Mutations in a minibinder designed against pyrimidine/purine nucleoside phosphorylase

A tyrosine on a β-strand, offering both an aromatic face and a hydroxyl group, was the most distinctive residue of the site examined on this Pseudomonadota enzyme. The binder was a helical protein of 83 residues. All structures described here, and all gains or losses in stability, were estimated by computation rather than measured.

Target sequence: MSTQFDQVSVVKKANVYFDGKCVSHTVLLADGTRKSVGVILPSSLRFSTGAPEVMELLEGRCRVKLAGQSEWTEYQGGQSFEAPGNSHFDIETLETLHYVCHFA

Starting binder sequence: SKKEIIRLVKKLSPEQKKAAKFIVKLIKNGKLDTDMNVIAQEIQKQEKKDPKLGKQLEKNKKLYQKIDFNKKAFKLLYKLLFQ

This is the structural model for those sequences.
Amino acid sequence: MSTQFDQVSVVKKANVYFDGKCVSHTVLLADGTRKSVGVILPSSLRFSTGAPEVMELLEGRCRVKLAGQSEWTEYQGGQSFEAPGNSHFDIETLETLHYVCHFA
Amino acid sequence: SKKEIIRLVKKLSPEQKKAAKFIVKLIKNGKLDTDMNVIAQEIQKQEKKDPKLGKQLEKNKKLYQKIDFNKKAFKLLYKLLFQ
Repeated sequence: MSTQFDQVSVVKKANVYFDGKCVSHTVLLADGTRKSVGVILPSSLRFSTGAPEVMELLEGRCRVKLAGQSEWTEYQGGQSFEAPGNSHFDIETLETLHYVCHFA
Repeated sequence: SKKEIIRLVKKLSPEQKKAAKFIVKLIKNGKLDTDMNVIAQEIQKQEKKDPKLGKQLEKNKKLYQKIDFNKKAFKLLYKLLFQ
């Protein structure tokens, strides 16, 4: 699996959420596809979704609860989870997560 | 889609339109991003400062979700609110 994007545009202003607990940069692929590449520091956060997302975890362990679910699911580096659009998910981690967010 | 944004705007009360214009002006002026997580934080900030405005901003969440990282959707919303 590739560990990098090649020939992309990087939006210079970082996306900073929750007082710095989550920081990412938007990258734009040649075809205009948008991705976010970032980190989530140890925290318990709720993210809102517009488009559906696939969260690819590169490193770290966390647990995730999607809207409407009662149970948490654990994930770690090398795994991905899907979040529905127009919704939210809760994510909790005790270590820094490294991630790529893919938008549908 | 364009049709969904048009339907959402047509359903807005006058108070909801004022609230939508407030957010859209911040985005137009470069003071707020078309990012649902950033918009949600701004709504929470406004609710503490002005509870009436905050309540109307909360009612418009579906509209802001449609413009999340979407320049075309934002331009349409701006046009519909300020036509």

In the starting model, that tyrosine, target Tyr17, was contacted by binder Asp35, Asn37 and Val38. Binder Asp33 formed a salt bridge with target Lys13, and binder Asn37 hydrogen-bonded to the backbone of target Ser48. Binder Gln65 and Phe69 lay against target Asn86 and Arg34, respectively. Each step mutated the binder and was compared with the baseline, the best design up to that point.

1. D35Y+D68N+F69W changed three loop residues. Asp35 had hydrogen-bonded to target Tyr17, Phe69 had rested on target Arg34, and Asp68 had grazed target Arg34, Gly50 and Ala51. The combination was predicted to destabilize the complex. No reliable binding arrangement emerged, and the loss of two negative charges could not be separated from the addition of two bulky rings.

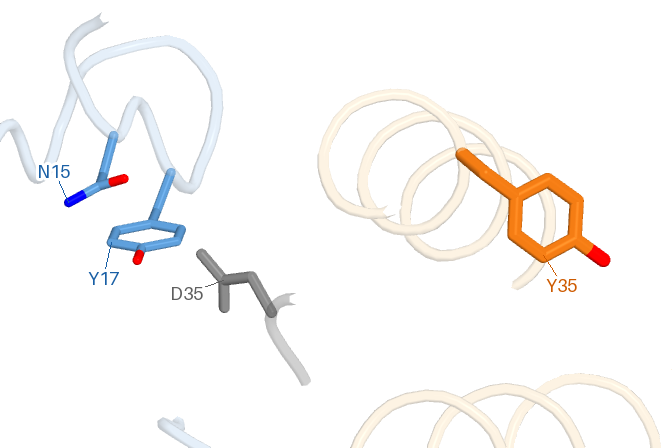
D35Y near target Asn15 and Tyr17, with the variant overlaid on the earlier pose, the old side chain in gray, the new one in orange and target residues in blue. Throughout, dashed lines are the polar contacts of just the one model drawn; the text follows the consensus of the predictions, so the two can differ.

2. Q41M+D68E replaced Gln41 of helix 3, which had brushed target Tyr17 and Phe18, and lengthened Asp68, which had been in slight contact with target Arg34, Gly50 and Ala51. A less stable complex was predicted. The binder could not be placed with certainty, a result that such marginal original contacts did not explain.

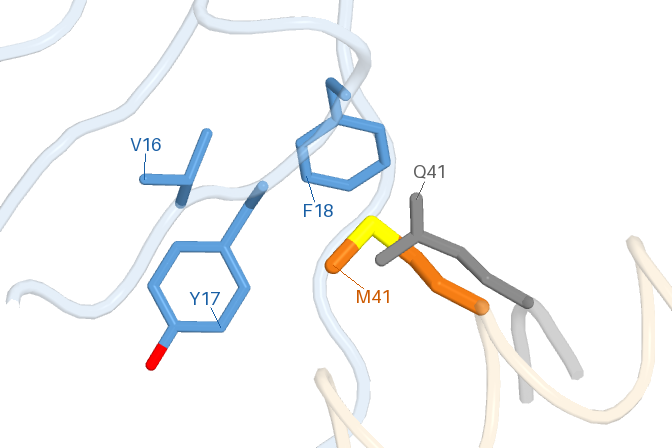
Q41M with target Val16, Tyr17 and Phe18.

3. F69K put a lysine in place of the loop phenylalanine that had lain against target Arg34. This single mutation was predicted to destabilize the complex, and it left the binding mode unresolved. An aromatic ring can stack against an arginine, whereas lysine would remove that surface and bring a like charge close, which plausibly accounted for the loss.

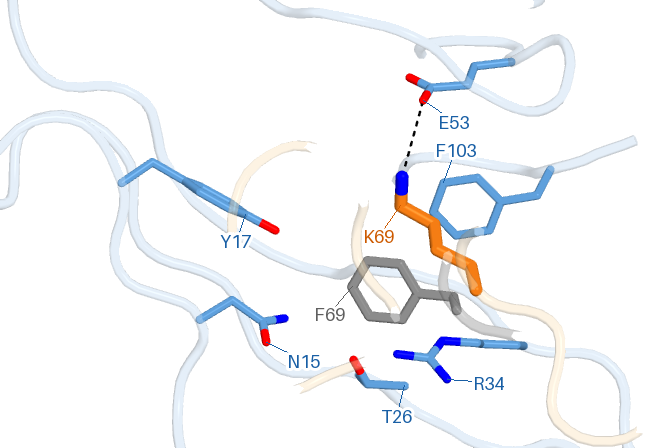
F69K with surrounding target residues, including Tyr17, Thr26 and Arg34.

4. D33W+Q65M introduced two hydrophobic side chains. Asp33 had been paired with target Lys13, and Gln65 of helix 4 had touched target Asn86. The prediction was for destabilization, with no dependable model of the complex. Tryptophan cannot form a salt bridge, but the methionine may also have contributed.

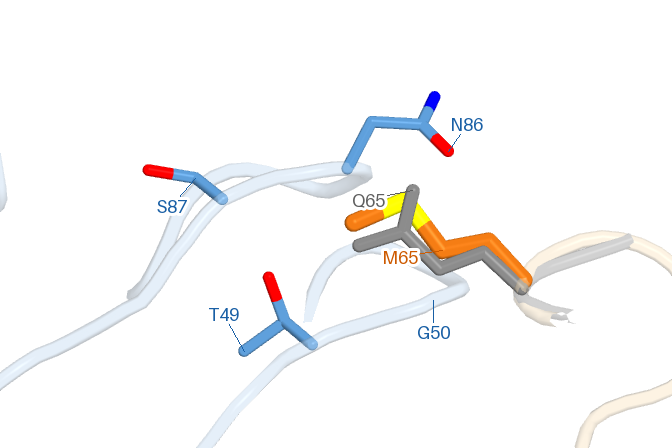
Q65M with target Thr49, Gly50, Asn86 and Ser87.

5. D35V+Q65E altered the hydrogen-bond partner of target Tyr17 and the glutamine beside target Asn86. Together the mutations were predicted to destabilize the complex. The binder's position became uncertain. Valine has no side-chain oxygen to engage a tyrosine, a possible cause that was not tested apart from the new charge at position 65.

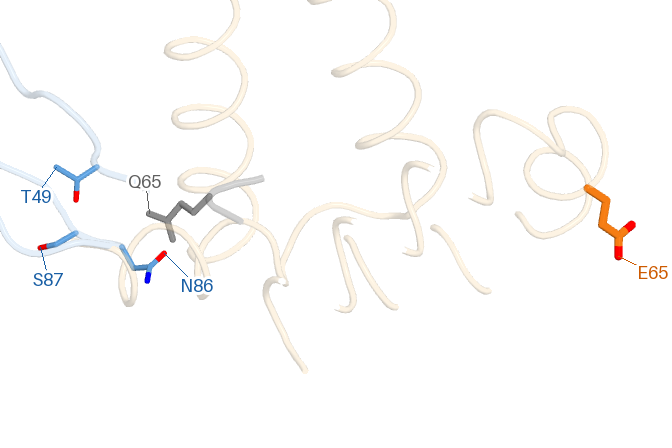
Q65E near target Thr49, Asn86 and Ser87, with the variant overlaid on the earlier pose.

6. D33Y+D35V replaced both aspartates of one binder loop, the partners of target Lys13 and Tyr17. The complex was predicted to be less stable, and no trustworthy pose was obtained. The loop had probably relied on at least one of these carboxylates to align it with the target.

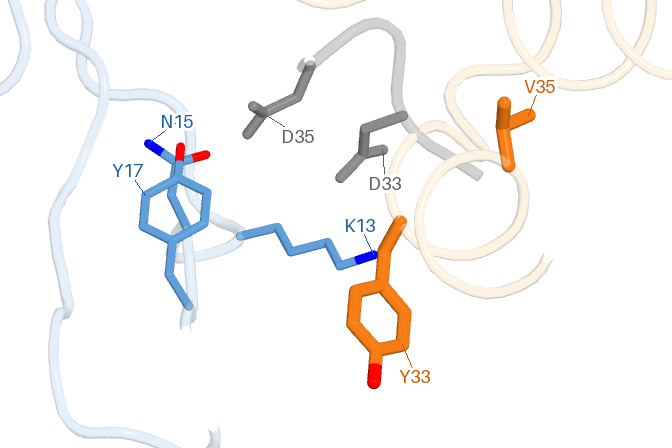
D33Y+D35V near target Lys13, Asn15 and Tyr17, with the variant overlaid on the earlier pose.

7. K66W placed a large ring in helix 4, where Lys66 had made no persistent contact with the target. It was predicted to destabilize the complex, again without a well-defined binding mode. No lost side-chain contact explained this. Such sensitivity suggested that the starting interface was fragile, which was a reason to interpret the preceding losses cautiously.

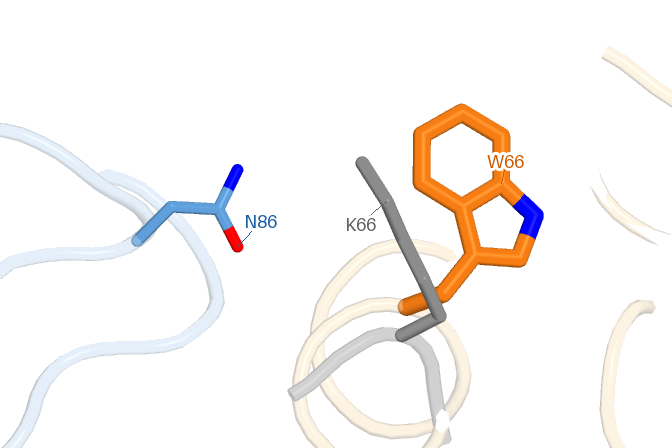
K66W with target Asn86.

8. Q41E+K62P+Q65S changed one residue in helix 3 and two in helix 4. Gln41 had grazed target Tyr17 and Phe18, Lys62 had lacked a regular partner, and Gln65 had met target Asn86. The set was predicted to stabilize the complex and became the baseline. Pro62 now rested against target Asn86, while Ser65 hydrogen-bonded to that asparagine and reached target Gly50. Glu41 made no lasting contact. Shorter side chains may have let helix 4 approach the target more closely, although no single mutation could be credited.

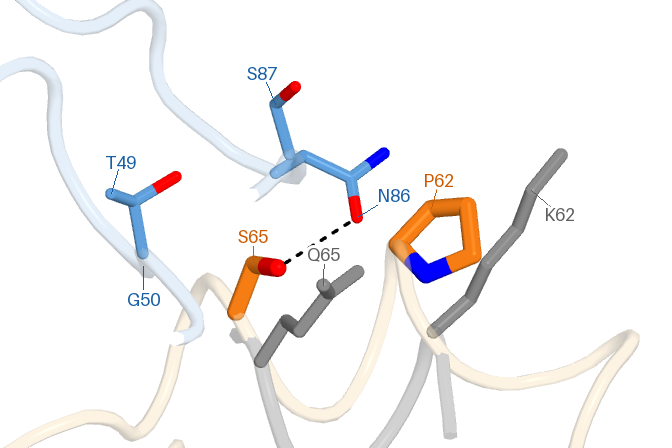
Q65S and K62P with target Thr49, Gly50, Asn86 and Ser87.

9. Y64F removed the hydroxyl from a helix 4 tyrosine that had not consistently touched the target. Stabilization was predicted, and the mutation was kept. Phe64 also stayed clear of the target, and the hydrogen bond from binder Ser65 to target Asn86 disappeared. The contacts therefore did not explain the gain, which may have come from packing within the binder.

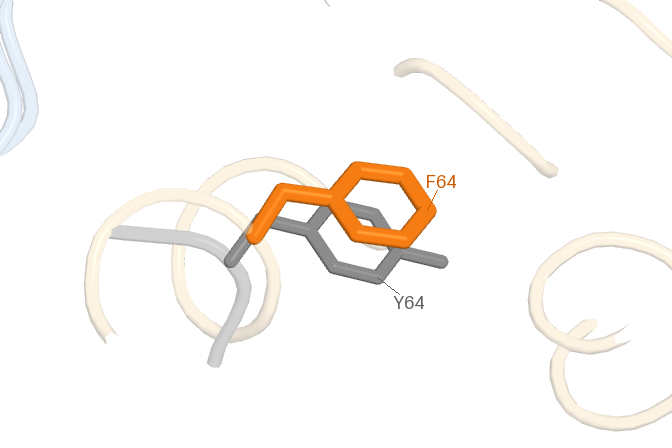
Y64F, with no target residue near enough to be drawn.

10. M36F+K48R altered two residues of helix 3. Met36 had lain over target Ser48 and Thr49, whereas Lys48 had had no stable target contact. The pair was predicted to destabilize the complex strongly. Phe36 extended its reach to target Gly50, but the binder shifted. Binder Lys61 gained a hydrogen bond to target Ser48, and binder Phe69 reached target Thr26 and Leu28. Meanwhile, binder Asp35 lost its packing against target Tyr17, Asn37 its bond to the target Ser48 backbone, and Pro62 its contact with target Asn86. The new contacts apparently did not compensate for the displacement.

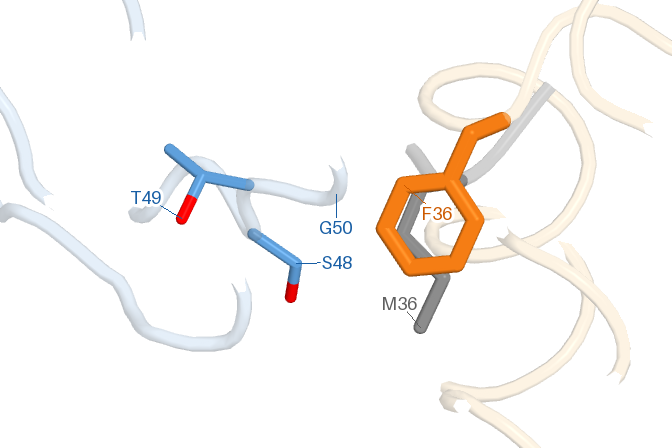
M36F with target Ser48, Thr49 and Gly50.

11. M36F+V38A again replaced the methionine over target Ser48 and Thr49, and shortened Val38, by then only lightly touching target Tyr17. This pairing was predicted to stabilize the complex and was carried forward. Phe36 covered target Ser48, Thr49 and Gly50, and Ala38 still brushed Tyr17. Binder Glu41 settled against target Tyr17 and Phe18, and binder Gln44 hydrogen-bonded to the backbone of target Arg46. Binder Asn37 lost its backbone hydrogen bond, and Pro62 and Ser65 drew back from target Asn86. Because Phe36 touched the same residues in step 10, the accompanying mutation probably decided the outcome. Alanine may have made room for helix 3 to seat differently, or Arg48 may have been unfavorable.

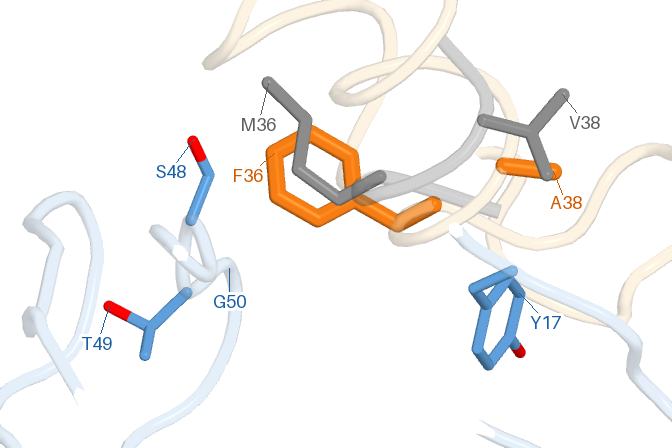
M36F+V38A with target Tyr17, Ser48, Thr49 and Gly50.

12. T34I+K61L replaced loop residue Thr34, which had no sustained target contact, and Lys61 of helix 4, which in this baseline hydrogen-bonded to target Ser48. A more stable complex was predicted, and both mutations were retained. Ile34 remained off the interface, and Leu61 only skimmed target Ser48. The contacts offered no explanation, though the hydrogen bond was evidently dispensable in this pairing.

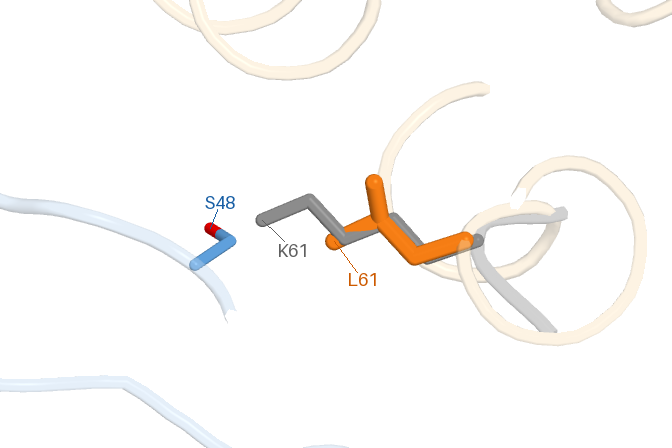
K61L with target Ser48.

13. D33A+L61I truncated the salt-bridge partner of target Lys13 and exchanged the leucine near target Ser48 for its β-branched isomer. The predicted destabilization was large. Ala33 made no steady contact, and Ile61 only grazed target Thr49 and Asn86. Loss of the charge pair was the likelier cause, although isoleucine is also less suited to a helix than leucine.

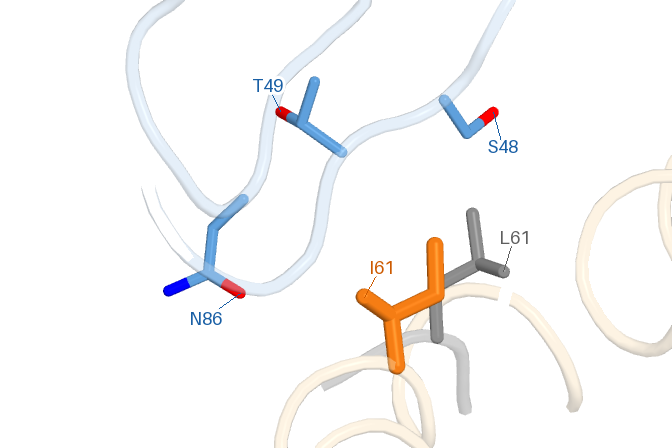
L61I with target Ser48, Thr49 and Asn86.

14. D33M+D35Y exchanged the two aspartates that had engaged target Lys13 and Tyr17. These mutations were predicted to destabilize the complex markedly. The binder moved, leaving Met33 in faint contact with target Val11 and Asn15, and Tyr35 against target Asn15 and Thr26. As in step 6, larger or less polar residues seemed unable to replace the paired carboxylates.

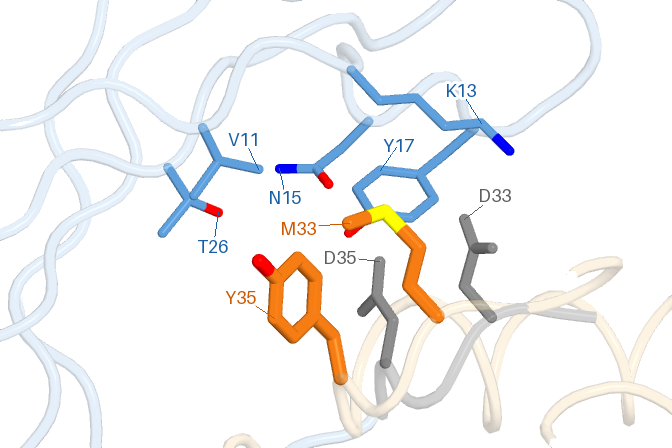
D35Y and D33M with target Val11, Lys13, Asn15, Tyr17 and Thr26.

15. D35Y+P62Y+F69D changed the partner of target Tyr17, the proline lightly touching target Asn86, and Phe69, which by then contacted target Val11, Thr26, Leu28 and Arg34. Severe destabilization was predicted, and no credible pose remained. Although aspartate could in principle pair with Arg34, it would poorly cover the neighboring nonpolar surface. Either of the two tyrosines may also have contributed.

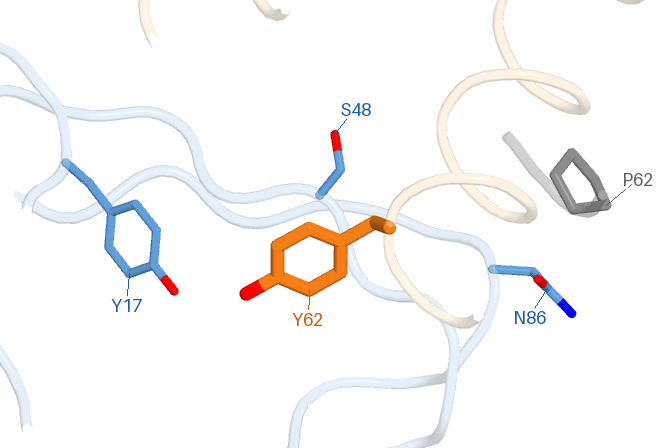
P62Y near target Tyr17, Ser48 and Asn86, with the variant overlaid on the earlier pose.

16. I43V removed one methyl group from a helix 3 residue without persistent target contact. The mutation was predicted to stabilize the complex and was adopted. Val43 likewise lay outside the interface, so any benefit was presumably indirect.

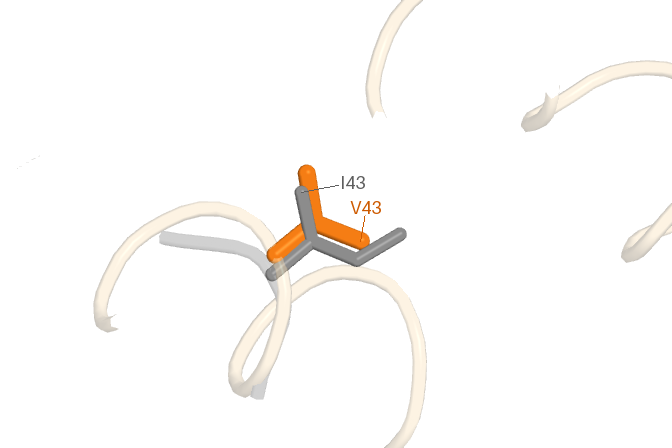
I43V, with no target residue close enough to be shown.

The design from step 16 was the best overall. It carried T34I+M36F+V38A+Q41E+I43V+K61L+K62P+Y64F+Q65S and was predicted to form a far more stable complex than the starting binder, with a confidently modelled interface.

Final binder sequence: SKKEIIRLVKKLSPEQKKAAKFIVKLIKNGKLDIDFNAIAEEVQKQEKKDPKLGKQLEKNLPLFSKIDFNKKAFKLLYKLLFQ

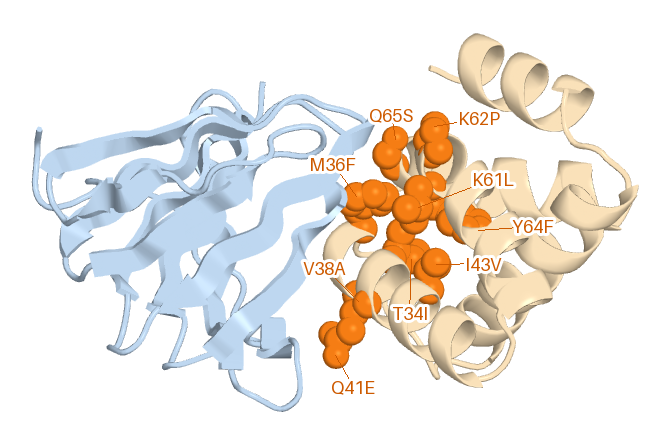
The final complex, with the target in pale blue, the binder in pale orange and side chains that differ from the start as orange spheres.

The predictions favored a binder that combined acidic anchors with aromatic cover. Binder Asp33 and Asp68 formed salt bridges with target Lys13 and Arg34. Target Tyr17 was surrounded by binder Asp35, which hydrogen-bonded to it, and by Asn37 and Glu41. Binder Glu41 and Gln44 added hydrogen bonds to the backbone of target Phe18 and Arg46, respectively. Binder Phe69 covered target Val11, Thr26, Leu28 and Arg34, while Phe36, favored when accompanied by Ala38, covered target Ser48, Thr49 and Gly50. A small serine at binder position 65 also fitted beside target Gly50.

The predictions disfavored charged residues at binder position 69, tryptophan at 66 in the starting design, and every variant that replaced Asp33, Asp35 or Asp68, although none of these aspartates was mutated alone. Modest changes away from the interface, at positions 43 and 64, were favored, whereas added contacts that came with a displaced binder were not.